# Substitutions in a minibinder against a TfoX N-terminal domain protein

The site on this TfoX N-terminal domain-containing protein posed a mixed chemical problem. Methionines, prolines and aromatic rings lay among lysines and arginine, many of them on loops. A binder had to fit an uneven nonpolar surface while accommodating the charges around it.

All complex structures were predicted, and effects on binding were computed from them rather than measured.

Target sequence: MSMPRPDEEMKQFFAAVMPSDPHIHIRPMFGNLAGFINGNMFVGLYGQQIFIRLPEDERSRLVEQEGASLFSPMPGKPMKEYVTLPEQWRETPDTITTWIEQSLQWVSAMPEKIPAKKKPSTKKSKDV

Starting binder, 64 residues: DWLDNLSPKQEIQVIEFIGWLRAKIRQTADAYKAGEIDDEDVQNELDELAEEAKDFVDGIKASQ

Co-folded model of the target and the binder:
Amino acid sequence: MSMPRPDEEMKQFFAAVMPSDPHIHIRPMFGNLAGFINGNMFVGLYGQQIFIRLPEDERSRLVEQEGASLFSPMPGKPMKEYVTLPEQWRETPDTITTWIEQSLQWVSAMPEKIPAKKKPSTKKSKDV
Amino acid sequence: DWLDNLSPKQEIQVIEFIGWLRAKIRQTADAYKAGEIDDEDVQNELDELAEEAKDFVDGIKASQ
């Protein structure tokens, strides 16, 4: 196994700290979980790590002042625009939710990713 | 081209990155085959891997 997987307690914790916004779409990602807004990933669960997408100033502040770290699922190659939230914030889950909301607000302003949406504007002919 | 100008350390970095990509693609394919993810999930992961590959190549070029 080259990728961690969250246990059920961590998945429940992640669900509990997520904002209630009905436009957030939680999907599997890298054997873990990711949250999307308008087709853009902004938050995720990677093993025991909760990571969020933030502008550079906010990421630098969290890393330098709050004990956050760069999110690097491949060792030595941090993912651009992402930061892993401090492990000790699990003792103050409202803090995690607040920062997820900051990420949500910032990423919501990004252009919508328009994949080949699976909109049923025409009837599906290959159901089953 | 940038592949022609790799230093020995950059060659190692490229090999490691390709290995990481292959592992992620394999994991995605296995999860899809097992019914754990759907077509949209596969597309989401492939899109993220493409962004990571572009960022990797840009980083190599910038350090040449």

The binder faced the target with two helices and the loop between them. Each step made one substitution in the current lead, the highest-ranked design up to that point.

## 1. D41W

Binder Asp41, on helix 2, formed a salt bridge with target Arg27 and lay against Pro28. Bearing the D41W substitution, the binder was predicted to bind the target far less strongly, and the starting design remained the lead. The variant could not be placed reliably on the target. Tryptophan removed the negative charge and added much bulk, either of which could have been responsible.

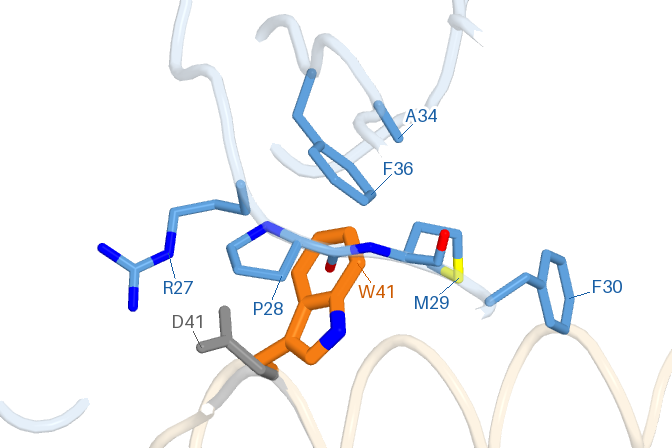
D41W laid onto the earlier pose, with the old side chain gray, the new one orange, and target residues including Arg27, Pro28 and Phe36 blue. Dashes in these pictures mark polar contacts in a single prediction; some don't hold up in repeat predictions, and the text doesn't count them.

## 2. E45L

Binder Glu45, on helix 2, rested against target Met29 and Phe30. Once edited by E45L, the binder was expected to bind less strongly, so the substitution was dropped. No dependable pose emerged. Although leucine would seem to suit those nonpolar neighbours, the result suggested that the acidic group contributed something that packing could not replace.

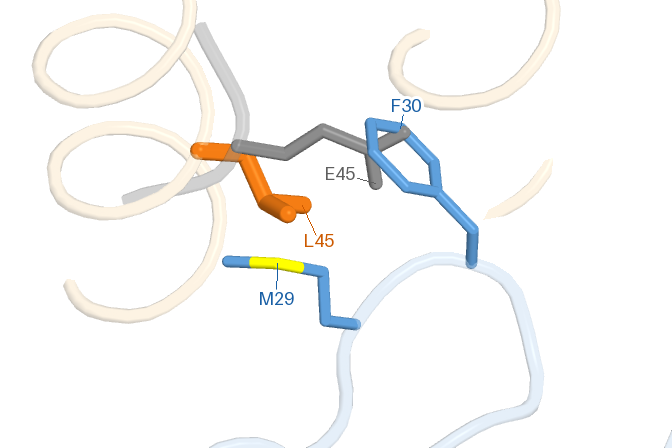
E45L beside target Met29 and Phe30.

## 3. E36K

Glu36, in the binder's loop, only grazed target Arg5 and Pro28. Against the current lead, E36K was predicted to make a far poorer binder and was set aside. The variant's placement was uncertain. Reversing the charge near target Arg5 may have turned attraction into repulsion, since charges act on each other without close contact.

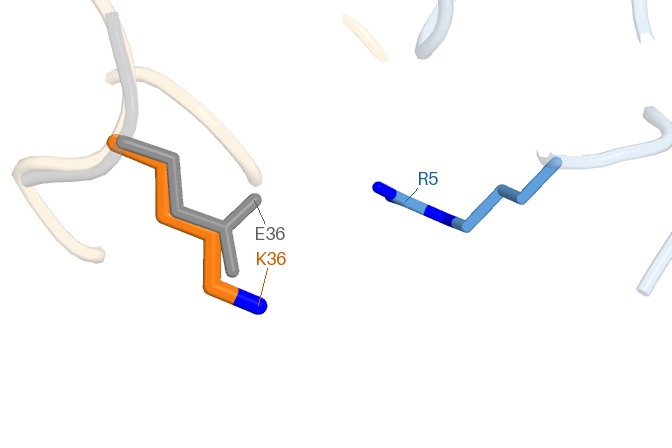
E36K laid onto the earlier pose, with target Arg5.

## 4. D41I

D41I put a branched hydrocarbon in place of binder Asp41, the partner of target Arg27 and Pro28. Benchmarked against the current lead, the variant ranked far lower for predicted binding and was not kept. Its contacts could not be assigned with confidence. Isoleucine is much smaller than tryptophan, so the missing salt bridge seemed a likelier shared cause than bulk alone.

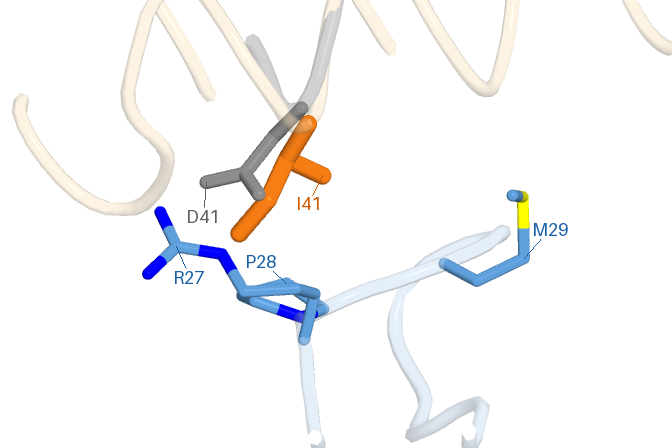
D41I laid onto the earlier pose, with target Arg27, Pro28 and Met29.

## 5. F17L

Binder Phe17, on helix 1, leaned on target Met74 and Lys77. With the F17L substitution, the binder was predicted to hold the target far less strongly, and phenylalanine stayed. There was no trustworthy pose to inspect. Leucine preserved the nonpolar character, which suggested that the ring's reach or flat face mattered.

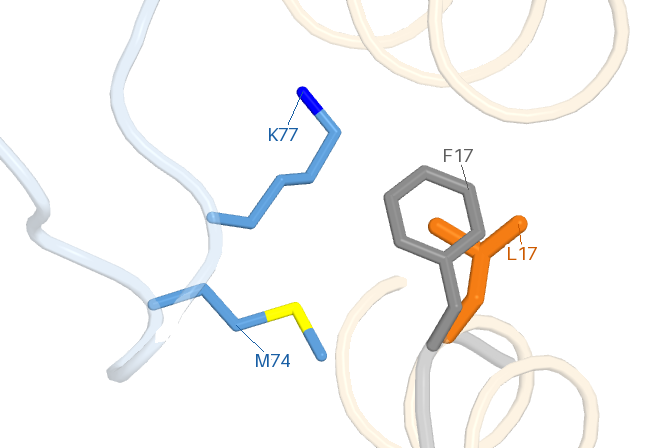
F17L laid onto the earlier pose, with target Met74 and Lys77.

## 6. D41E

D41E lengthened binder Asp41 by one methylene while keeping the charge that paired with target Arg27, next to Pro28. So edited, the binder was expected to bind far less strongly, and the lead was unchanged. The complex was again poorly defined. Charge alone was apparently insufficient, and the site probably needed a carboxylate held at aspartate's shorter reach.

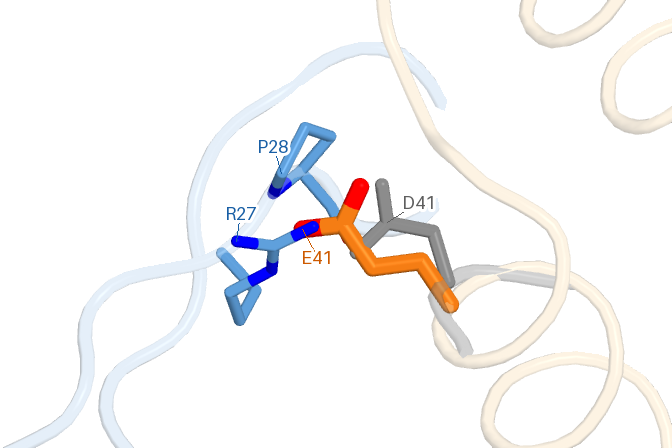
D41E laid onto the earlier pose, with target Arg27 and Pro28.

## 7. Q27F

Binder Gln27, on helix 1, touched target Met3. Relative to the current lead, Q27F was predicted to leave a far poorer binder and was discarded. With no reliable pose, the cause remained open. A rigid ring may have been too large for the space, and it lacked glutamine's ability to form hydrogen bonds.

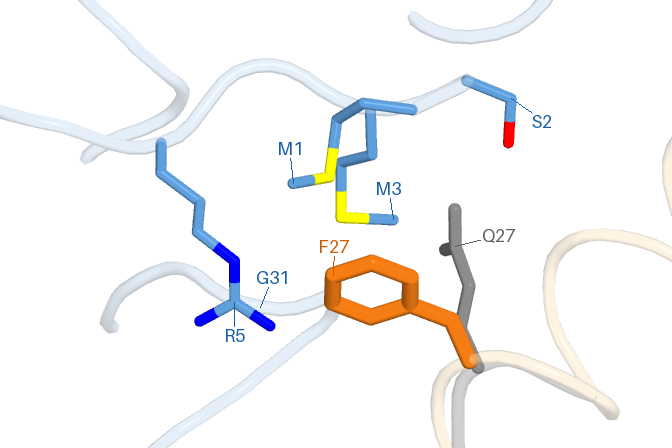
Q27F laid onto the earlier pose, with target residues including Met1, Met3 and Arg5.

## 8. W20M

Binder Trp20, on helix 1, lay against target Met74. Compared with the current lead, the W20M variant ranked far lower for computed binding and was not carried forward. It had no well-defined position on the target, so contacts could not explain the result. Flexible methionine may have supported this version of the interface less well than the rigid ring.

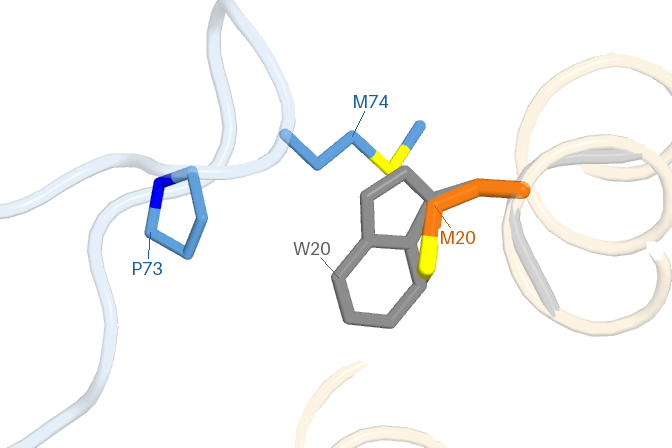
W20M laid onto the earlier pose, with target Pro73 and Met74.

## 9. E48F

Binder Glu48, on helix 2, made only glancing contact with target Met29, Phe30, Met41 and Met79. Bearing E48F, the binder was predicted to bind far more strongly, and this variant became the current lead.

The new ring nestled against all of those residues and also reached target Phe71 and Pro73. Elsewhere, binder Gln27 gained contact with target Phe30 and a hydrogen bond to its backbone. The likely explanation was that phenylalanine filled a hydrophobic pocket where a carboxylate would have been costly to bury.

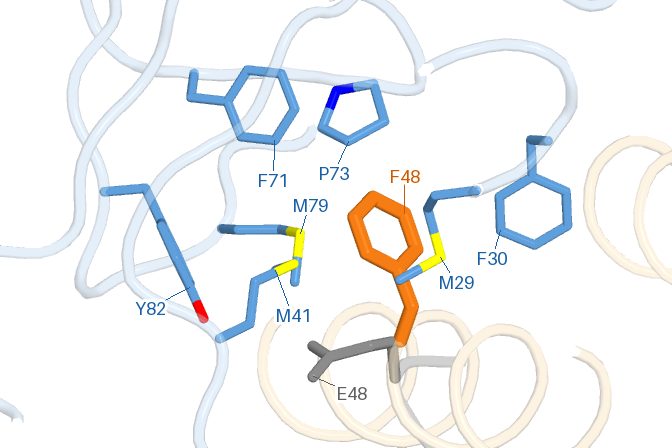
E48F among target Met29, Phe30, Met41, Phe71, Pro73 and Met79.

## 10. F48Y

F48Y added a hydroxyl to binder Phe48, which sat among target Met29, Phe30, Met41, Phe71, Pro73 and Met79. After this substitution, the binder was expected to bind far less strongly, so Phe48 was retained. The model adopted a different pose, with Tyr48 against target Phe30, Gly31 and Tyr46. The pocket probably offered the hydroxyl too little room or no hydrogen-bonding partner.

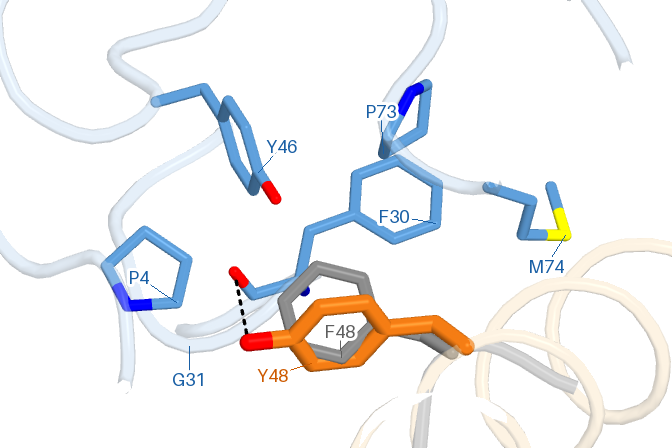
F48Y with the old binder laid onto the new pose, near target Phe30, Gly31 and Tyr46.

## 11. E45F

In the current lead, binder Glu45 touched target Met29 and Phe30 and hydrogen-bonded to the Phe30 backbone. Against that lead, E45F was predicted to give a far poorer binder and was rejected.

Phe45 met target Met3, Met29 and Phe30 in a shifted pose. Some contacts formed elsewhere, but binder Lys24 left target Phe30, binder Gln27 lost its hydrogen bond to that residue, and binder Ile37 left target Pro28. The ring appeared to gain local packing at the expense of the surrounding arrangement.

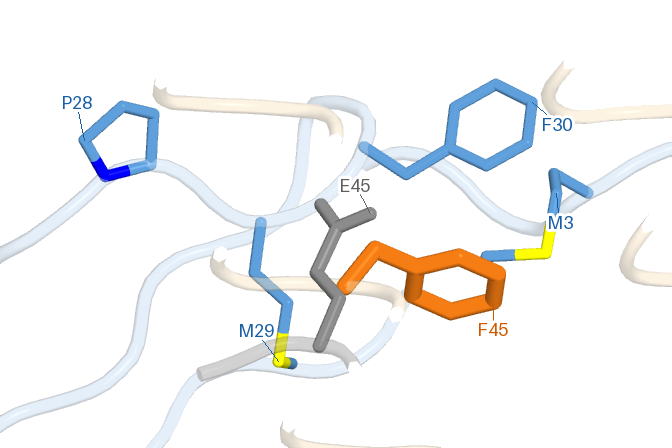
E45F with target Met3, Pro28, Met29 and Phe30.

## 12. W20V

Binder Trp20 now contacted both Pro73 and Met74 of the target. Benchmarked against the current lead, the W20V variant ranked about equally for predicted binding, and tryptophan was kept. Val20 touched target Met1 and Met74, so a large ring seemed dispensable here. The contrast with W20M could have reflected either valine's shape or the support of binder Phe48, which the methionine variant lacked.

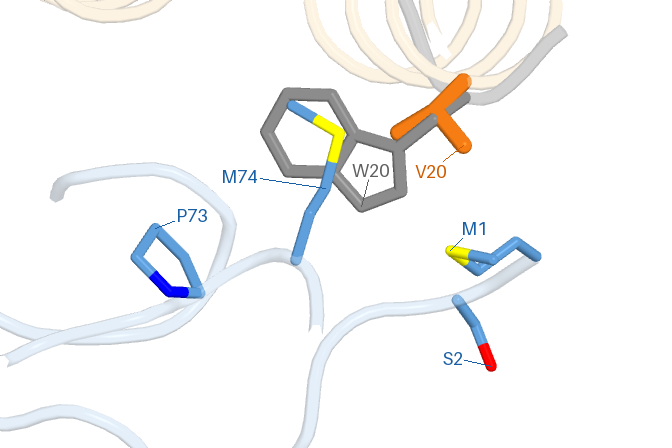
W20V with target Met1, Ser2, Pro73 and Met74.

## 13. E52A

Binder Glu52, on helix 2, had paired with target Lys77 at the start, but in the current lead it lay against Pro73 and Met79. Carrying E52A, the binder was predicted to bind more strongly, and the substitution joined E48F in the lead.

Ala52 kept the contact with target Met79. Binder Asp55 also reached Met79 and binder Asp58 reached target Lys80, while binder Phe48 lost touch with target Met29. Removing an unpaired charge from a nonpolar surface may have let this end of the helix settle closer.

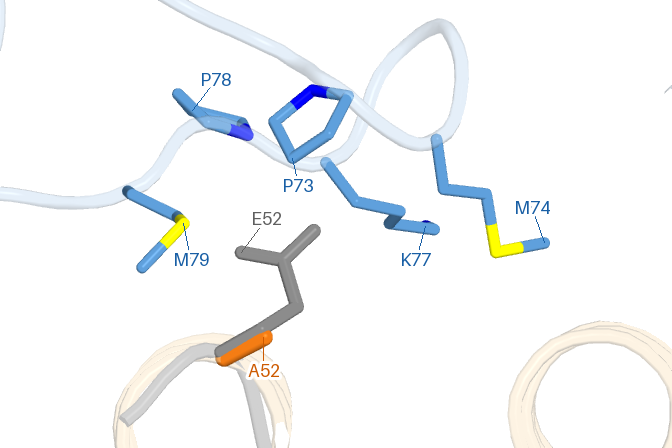
E52A with target residues including Pro73, Lys77 and Met79.

## 14. E45D

E45D shortened binder Glu45, which contacted target Met29 and Phe30 and hydrogen-bonded to the latter's backbone. Edited in this way, the binder was expected to bind more strongly, and the lead now carried E45D, E48F and E52A.

Asp45 kept only the packing against Phe30. However, binder Lys24 gained a hydrogen bond to target Tyr46, and binder Phe48 regained target Met29. The shorter acid probably allowed its neighbours a better fit, outweighing its own lost hydrogen bond.

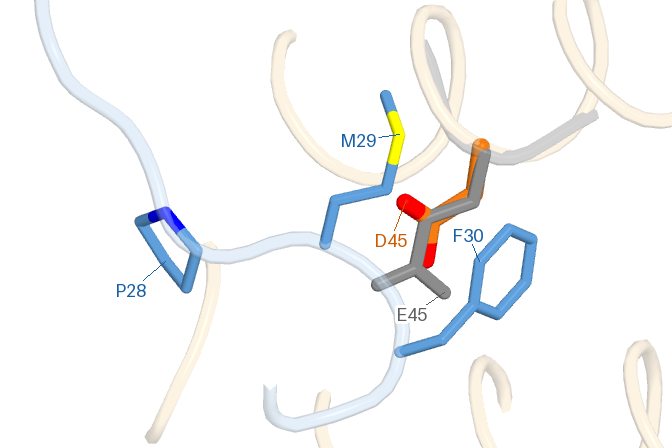
E45D with target Pro28, Met29 and Phe30.

## 15. D45R

D45R replaced binder Asp45, beside target Phe30, with a long, positive side chain. Against the current lead, it was predicted to produce a far poorer binder, and aspartate stayed.

Arg45 touched target Met29 and Phe30, but the pose moved. Despite new hydrogen bonds elsewhere, those from binder Lys24 to target Tyr46 and from binder Gln27 to the target's Phe30 backbone disappeared. Both added length and reversed charge could have contributed.

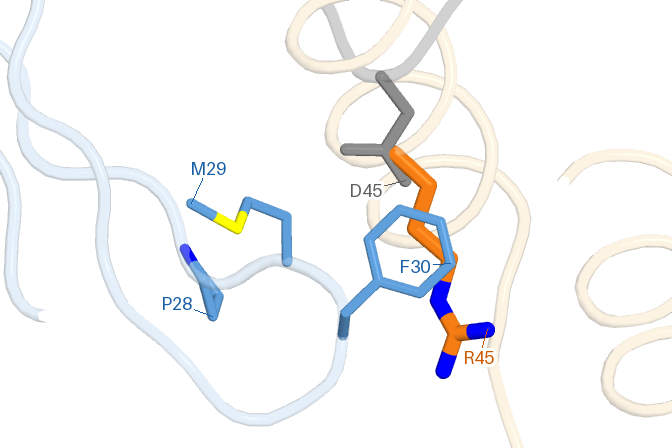
D45R with target Pro28, Met29 and Phe30.

## 16. I37R

Ile37, in the binder's loop, rested on target Pro28. Set beside the current lead, the I37R variant ranked far lower for modelled binding and was dropped. Arg37 lay close to target Arg5 in a displaced pose. Binder Asp45 gained a hydrogen bond to the target's Phe30 backbone, but binder Lys24 and Gln27 lost theirs to Tyr46 and Phe30. Repulsion between the arginines was a plausible cause, consistent with E36K.

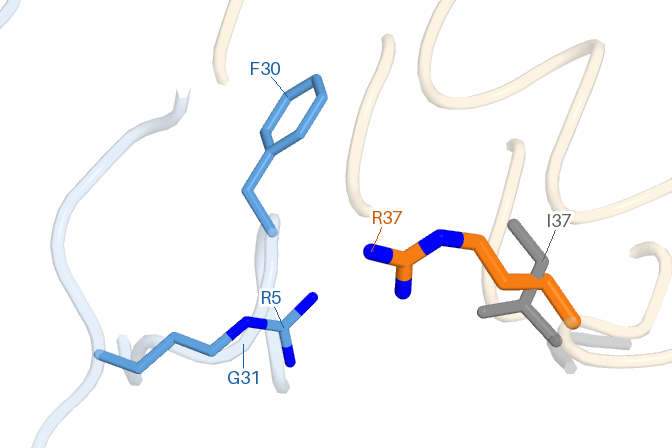
I37R with the old binder laid onto the new pose, near target Arg5, Phe30 and Gly31.

## 17. Q13D

Binder Gln13, on helix 1, just brushed target Lys77. Bearing Q13D, the binder was predicted to bind with roughly unchanged strength, and the substitution was not adopted. Asp13 lay against Lys77 and formed a salt bridge with it. At the edge of the interface, that attraction may only have repaid the cost of displacing water and restraining a flexible lysine.

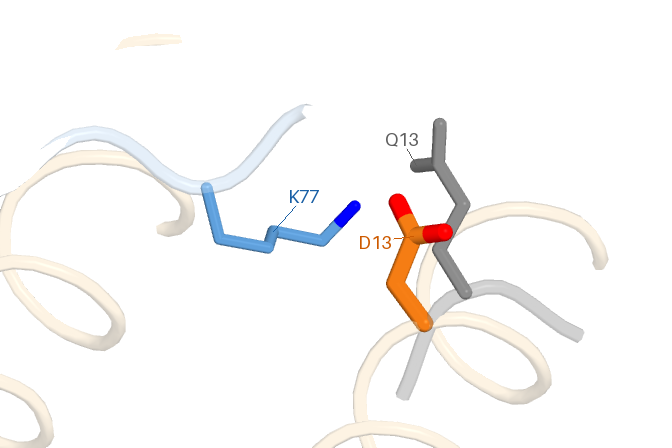
Q13D with target Lys77.

## 18. D45M

D45M exchanged binder Asp45, against target Phe30, for a longer, uncharged side chain. With this substitution, the binder was expected to bind far less strongly, and the lead stood.

Met45 reached target Met3, Met29 and Phe30 as the pose shifted. Binder Lys24 and Gln27 gave up their hydrogen bonds to target Tyr46 and Phe30 and bonded to the target's Met1 backbone instead. As with phenylalanine, extra nonpolar contact here seemed to draw helix 1 away from a better arrangement.

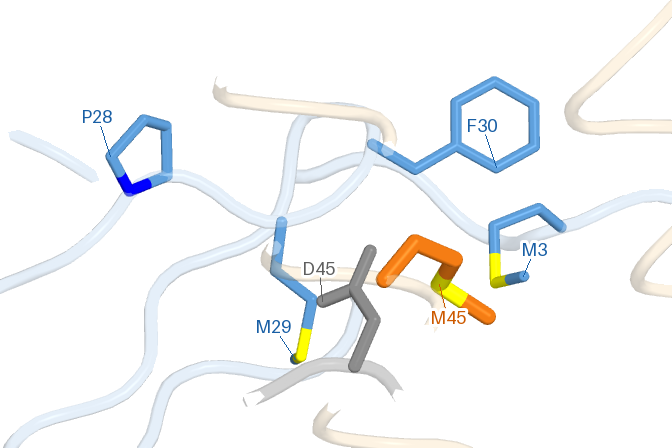
D45M with target Met3, Pro28, Met29 and Phe30.

## What this target wants from a binder

The best design overall came from step 14. It carried E45D, E48F and E52A, ranked far above the start for predicted binding, and had a confidently modelled interface.

Final sequence: DWLDNLSPKQEIQVIEFIGWLRAKIRQTADAYKAGEIDDEDVQNDLDFLAEAAKDFVDGIKASQ

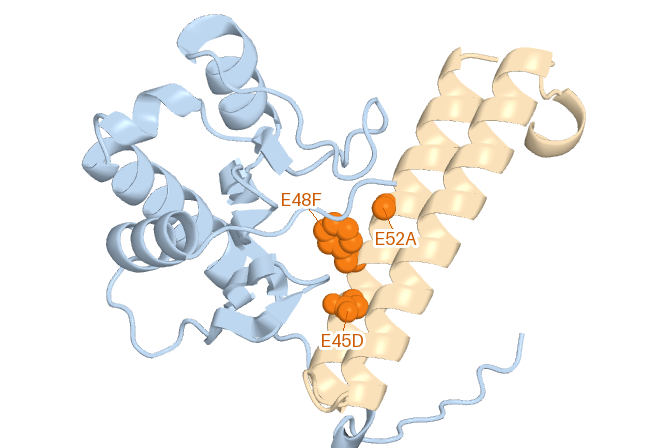
The whole final complex, with the target pale blue, the binder pale orange, and side chains that differ from the start as orange spheres.

Above all, the predictions favored phenylalanine at binder position 48, in the pocket formed by target Met29, Phe30, Met41, Phe71, Pro73 and Met79. Glutamate and tyrosine both fared far worse there. About one helical turn to either side, they favored short residues: alanine at 52 against target Met79, and aspartate at 45 against target Phe30. Position 45 did worse with every nonpolar or positive residue tried, even when that residue touched more of the target.

Around this core, the favored design paired binder Asp41 with target Arg27, and even glutamate was a poor replacement in the starting design. Binder Phe17 and Gln27 were also preferred to the single alternative tried at each, while position 20 tolerated valine in a design containing Phe48. Hydrogen bonds from binder Lys24 to target Tyr46 and from binder Gln27 to the target's Phe30 backbone marked the best pose. Binder Asp38, Asp39, Asp47 and Asp58 formed modelled salt bridges with target Arg27, Lys117, Lys113 and Lys80 respectively, although none was tested by substitution, and an extra bridge from position 13 brought no clear gain.

The predictions thus favored a snug aromatic anchor, compact neighbours and a largely acidic rim. They disfavored polar groups in the pocket, bulk at position 45, replacement of Asp41, and positive charge at binder positions 36 and 37 near target Arg5.